Substitutions in a nanobody designed against a Pseudomonas Imm50 family immunity protein

The target is an Imm50 family immunity protein from Pseudomonas.

Target sequence: MEIWTENLVDATALKAIYGQDMPSLEGINLHGIDIQRDGPRVLLRFDLREFPKQPPKKWESSGFNRVQLRLLAVGVSELQINGLQSNCILDLSVTEEKGVIRLRADNGAVKIDIAAEHLIIDGVSAYCDE

Starting nanobody, numbered sequentially: QVQLQESGGGLVQAGGSLRLSCAASGRTSSISVIAWFRQTPGKEREFVAAITWKYGYPLYADSVKGRLTISRGNAKNTVSLQMNVLKPDDTAVYYCAARRRPSLGRFDYWGQGTQVTVSS

Modelled complex:
């Protein structure tokens, strides 16, 4: 069974935060999608369901309880987005076949299907949502 | 087969700059990503920066953001790492690495390394 993070160009930033307990992409809260012709590239910005068990000291002292991931697909060859929600909870799957990475989610109201050559962590941040 | 050769290392005073170069030869059309790693004695190799071969999209470790710039070099099949405002903590052997497949998560080819020494 393959972990989705094995499809990343580099997983170091995520490993530094989560250690060996890499987060799943189940139950993510999608905040935004940014589409750029250059690449072409698609940026997904979402909250991870899982907060790290041993968070960075700065996050702990700041009282942060949410982690937001900026996940960037580069070399995008297929992009389908159907539906939108203001509270968009998704199970995002990441698979690879013959050098093509495919991102998929379908919660019945929102459907996402992206094919790309590279998957990159563009940023990881934390915040407090009360 | 891909061969990688680093150059540009040396001794520099703190606050100074160096430009490292990585020249790739052999079956370079199979390269997907070029990255720089560094290693200090007694520690594991540390990711520094990467660039996607085809699209030129750069990625940086947080520890070097804003000070280091990875780009395609002027010469064919080269990648440059411009290193500015160098600190003694940047002292390390810098390795160039190449990956063929975007999805495998590891680097298949490694250069011999080039020493960067930053004196205070």

All structures and effects on binding described here are computed predictions, not laboratory measurements.

In trial 1, Lys54Ala with Arg99Lys is predicted to be neutral for binding relative to the starting design. Alanine gives up the CDR2 salt bridge to target Glu117. In CDR3, lysine keeps the hydrogen bond that arginine made to the backbone of target Val9 and also reaches that of Leu8. The salt bridge may be dispensable, or the changes may offset each other. The starting sequence remains the working design.

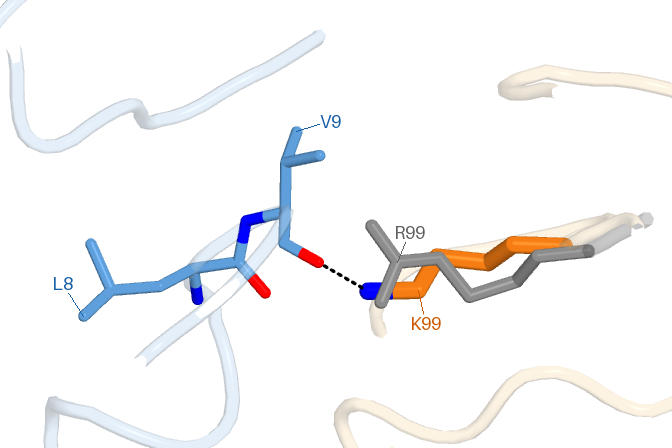
Arg99Lys near target Leu8 and Val9, with the old side chain in gray, the new one in orange and target residues in blue. Throughout, dashed lines are the polar contacts of just the one model drawn; the description keeps to bonds found in a majority of the models.

In trial 2, Ser32Asn, Arg99Tyr and Ser103Arg would seem to leave predicted affinity lower, and are discarded. They remove the side chains that hydrogen-bond to the target's Val9 backbone (binder Arg99) and Glu96 (binder Ser103), whereas Ser32 only grazed target His118. The variant cannot be placed reliably on the target, so the cause is unresolved.

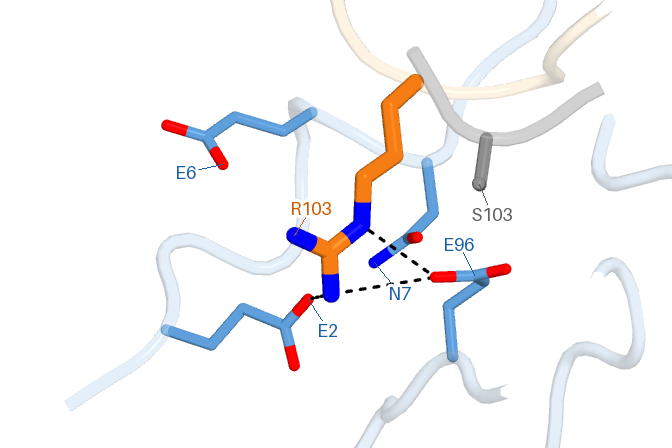
Ser103Arg with target Glu2, Glu6, Asn7 and Glu96.

In trial 3, Pro102Gly with Gly105Leu is computed to be affinity-preserving. Binder position 102 stays at the margin of the interface, while the new leucine packs against target Glu6 and Leu8. The added contact brings no evident net benefit, and the working design is unchanged.

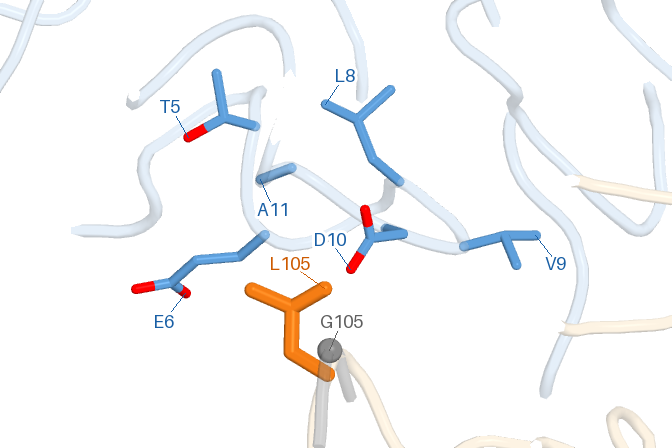
Gly105Leu with target Glu6, Leu8 and their neighbors.

In trial 4, Pro102Gly with Leu104Lys is expected to benefit binding, and both enter the working design. Binder Leu104 only brushed target Glu6, but lysine packs against it and forms salt bridges with target Glu2 and Glu96. Binder Gly102 makes little contact. A long, positively charged side chain plausibly suits this acidic patch, although this trial does not separate the substitutions.

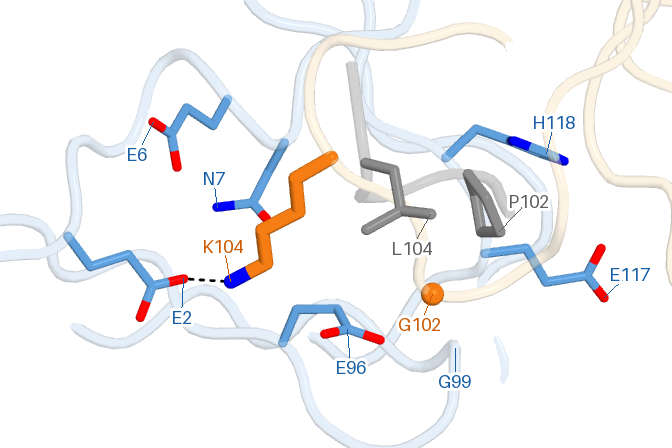
Leu104Lys and Pro102Gly with target residues including Glu2, Glu6, Glu96 and Gly99.

In trial 5, Thr52Asn, Tyr55Glu and Gly102His appear to leave modelled affinity far lower, and are rejected. Binder Thr52 had rested on target His118, and Tyr55 on target Gly39 and Val74, but the variant has no dependable bound structure. Glutamate may be a poor replacement for an aromatic ring near target Glu117, though any of the substitutions could contribute.

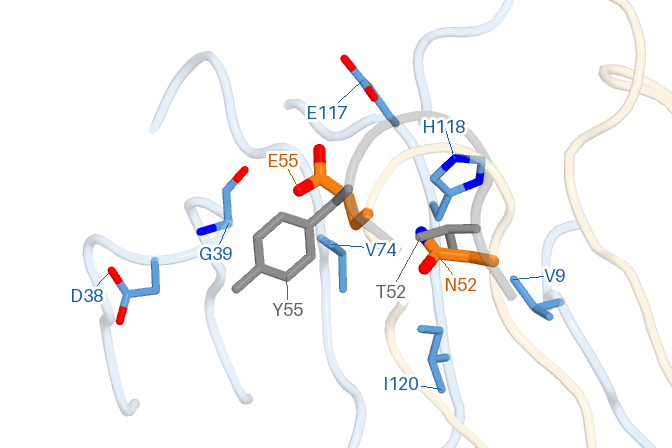
Tyr55Glu and Thr52Asn with target residues including Gly39, Val74, Glu117 and His118.

In trial 6, Lys104Asn is predicted to be affinity-lowering. The shorter, neutral asparagine loses the salt bridges to target Glu2 and Glu96 and scarcely reaches the surface. This isolated change supports a real contribution from the lysine in the model, and lysine is retained.

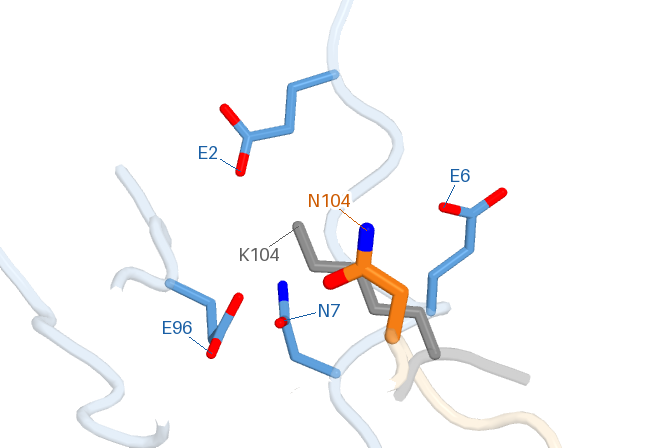
Lys104Asn with target Glu2, Glu6, Asn7 and Glu96.

In trial 7, Tyr57Phe, Arg99Pro and Gly105Tyr are together expected to be strongly detrimental to binding, and are dropped. Phenylalanine lacks the hydroxyl through which binder Tyr57 bonded to target Asp122. Proline cannot reproduce arginine's hydrogen bonds to the backbone of target Leu8 and Val9, and tyrosine adds bulk near target Glu6. These explanations are tentative, because the variant's position on the target is uncertain.

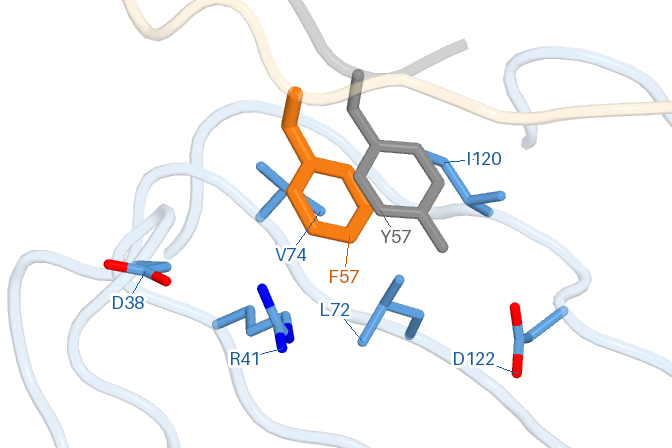
Tyr57Phe with target residues including Arg41, Leu72, Val74, Ile120 and Asp122.

In trial 8, Ile34Val would seem to leave predicted affinity higher, and it joins the working design. Neither side chain at this CDR1 position touches the target consistently, so contacts do not explain the gain. An indirect effect on the nanobody's own packing is possible.

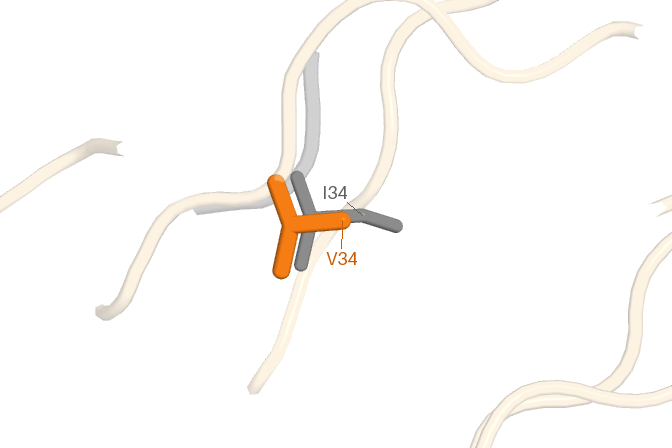
Ile34Val, with no target residue close enough to be drawn.

In trial 9, Lys54Gln with Leu59Phe is computed to be strongly affinity-lowering and is not kept. Glutamine loses the salt bridge to target Glu117. Leucine lay against target Val9, Asp10 and Ile120, whereas phenylalanine meets only Ile120. Binder Tyr55 also loses its packing on target Val74 and His118, although binder Arg99 gains some on Val9. Since the salt bridge was lost without net cost in trial 1, a poorly fitting ring is a plausible but unproven cause.

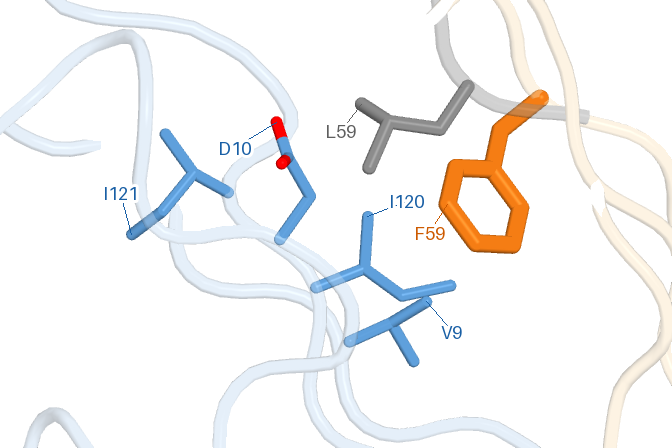
Leu59Phe with target Val9, Asp10, Ile120 and Ile121.

In trial 10, Lys104Thr with Gly105Asn is predicted to be detrimental to binding and is set aside. Threonine forfeits the salt bridge and packing with target Glu96. Binder Asn105 now rests against target Glu6, and binder Arg99 against target Val9, but these contacts apparently do not compensate.

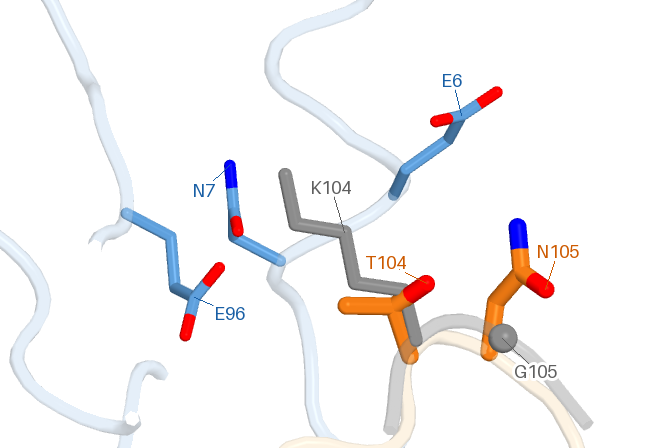
Lys104Thr and Gly105Asn with target Glu6, Asn7 and Glu96.

In trial 11, Thr52Ile, Leu59Met and Gly102Ser appear to leave computed affinity lower, and none is adopted. Isoleucine extends threonine's contact with target His118 to Val74 and Ile120, while binder Tyr57 loses its packing on Val74. Methionine keeps target Val9 and Ile120 but not Asp10, and serine makes no lasting contact. Crowding within CDR2 may outweigh the added hydrophobic contact.

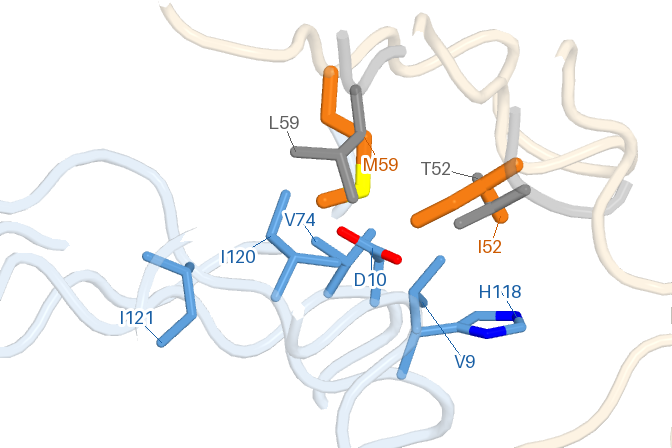
Leu59Met and Thr52Ile with target residues including Val9, Asp10, Val74, His118 and Ile120.

In trial 12, the reversion Lys104Leu is modelled as affinity-lowering. Leucine packs against Glu6 and Asn7 in a target helix but cannot pair with Glu96. With both a polar and a hydrophobic replacement falling short in isolation, positive charge is probably what matters here, and the lysine stays.

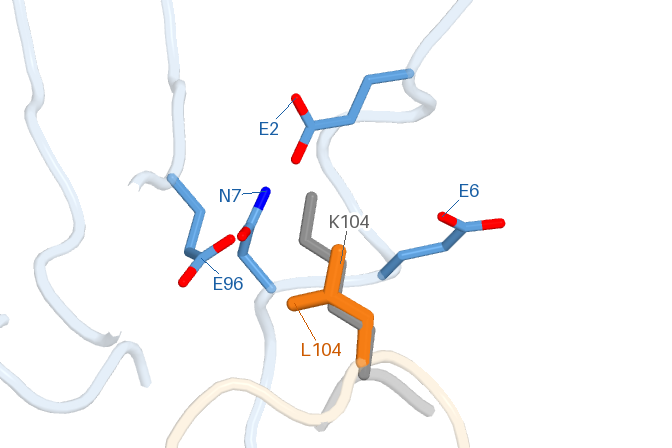
Lys104Leu with target Glu2, Glu6, Asn7 and Glu96.

In trial 13, Val33Tyr, Lys54His and Tyr55His are expected to harm binding relative to the working design, and are discarded. Binder Tyr33 gains a hydrogen bond to the backbone of target Val9 as binder Arg99 loses its own, and His54 gives up the salt bridge to target Glu117. Binder His55 still bonds to Glu117 and adds a bond to the backbone of target Gly39, but no longer packs against target Val74 or His118. The new polar contacts seem not to repay those lost.

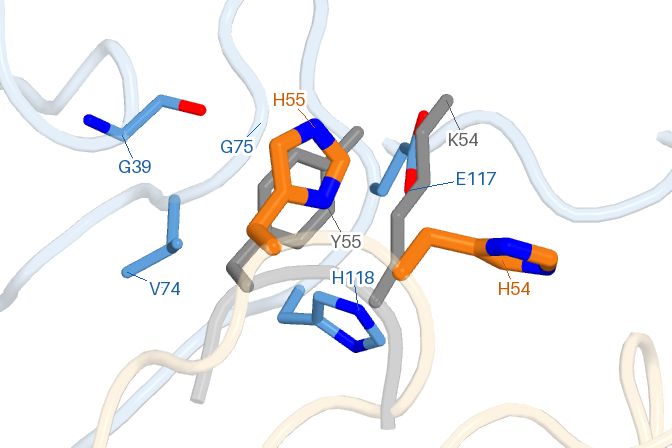
Tyr55His and Lys54His with target Gly39, Val74, Gly75, Glu117 and His118.

In trial 14, Leu59Gly would seem to leave predicted affinity lower. Removing the side chain abolishes its contacts with target Val9, Asp10 and Ile120. Leucine probably helps by filling the space between this target loop and the nearby strand, and it is retained.

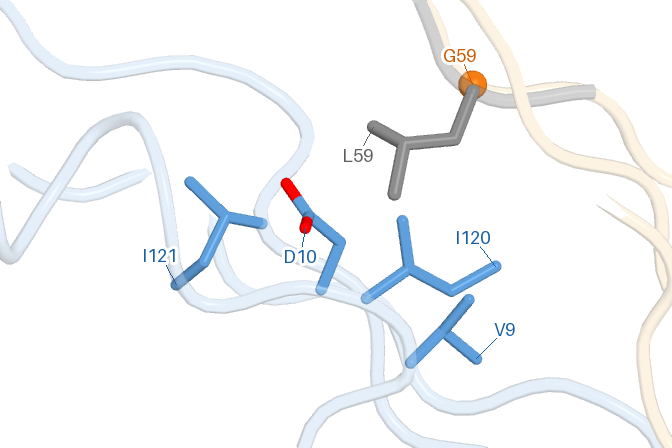
Leu59Gly with target Val9, Asp10, Ile120 and Ile121.

In trial 15, the combination of Val33Ile, Tyr55Leu and Phe107Val is predicted to be affinity-preserving. Isoleucine keeps target Val9 and also reaches His118. Leucine retains only target Val74 from tyrosine's broad footprint, losing the hydrogen bond to target Glu117, and binder Val107 loses a glancing contact with Val9. Tyrosine thus appears replaceable in this combination, perhaps through compensation. The working design is unchanged.

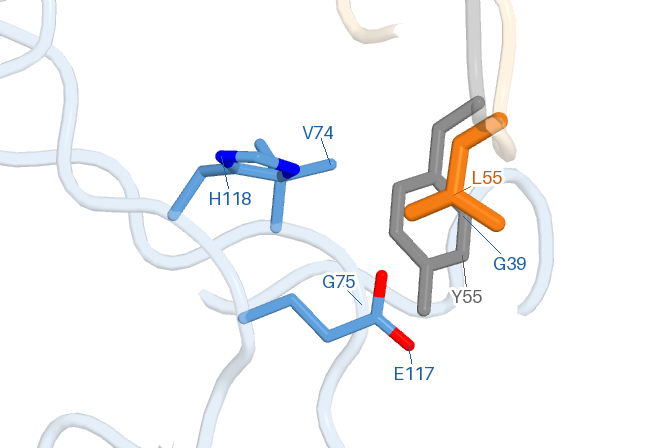
Tyr55Leu with target Gly39, Val74, Gly75, Glu117 and His118.

In trial 16, Thr52Asn alone is expected to be strongly detrimental to binding and is rejected. Threonine packs against target His118, whereas the asparagine variant yields no trustworthy complex. The site may need a compact, branched side chain more than a polar amide. This substitution could by itself account for the outcome of trial 5, which therefore says little about Tyr55Glu or Gly102His.

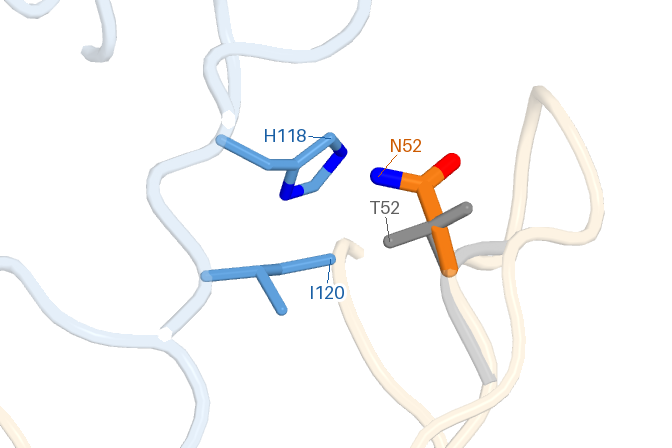
Thr52Asn, laid onto the earlier design's pose, with target His118 and Ile120.

In trial 17, Gly56Glu, Phe107Trp and Asp108Asn appear to leave predicted affinity far higher, and all are carried forward. Tryptophan, like phenylalanine, only skims target Val9, and binder positions 56 and 108 have no persistent target contact before or after. Their contacts do not explain the gain, and no single substitution can be credited.

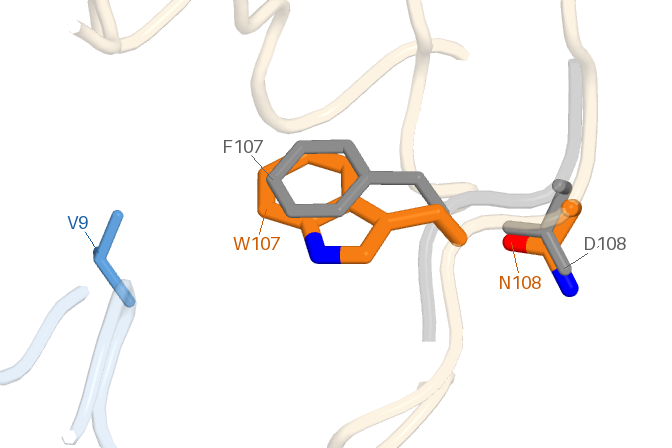
Phe107Trp and Asp108Asn with target Val9.

The best design overall carries Ile34Val, Gly56Glu, Pro102Gly, Leu104Lys, Phe107Trp and Asp108Asn. Its interface is modelled with confidence, and it is predicted to bind far better than the starting design.

Final sequence: QVQLQESGGGLVQAGGSLRLSCAASGRTSSISVVAWFRQTPGKEREFVAAITWKYEYPLYADSVKGRLTISRGNAKNTVSLQMNVLKPDDTAVYYCAARRRGSKGRWNYWGQGTQVTVSS

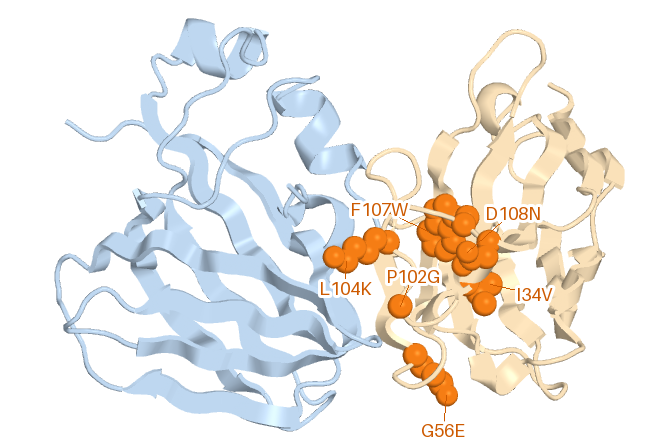
The final complex, with the target in pale blue, the binder in pale orange and side chains that differ from the start as orange spheres.

Against this target, the predictions favor a closely fitted CDR2: compact Thr52 on target His118, aliphatic Leu59 on target Val9 and Ile120, and Tyr55 and Tyr57 over the surface around target Val74, with leucine tolerated at position 55 in one combination. Binder Val33 and Phe47 cover target Val9 and Asp10, while a long hydrogen-bond donor at position 99, arginine or possibly lysine, engages the backbone of target Leu8 and Val9. Positive charge in CDR3 complements the acidic surface, most clearly through Lys104 with target Glu2 and Glu96, and in the final model also through Arg101 with target Glu117. The predictions further favor binder Val34 and, as a group, Glu56, Trp107 and Asn108, despite their scant contact. They disfavor asparagine at binder position 52, loss of the side chain at 59 and neutral residues at 104. On the weaker evidence of combined substitutions, they also argue against phenylalanine at 59 and tyrosine or proline at 99.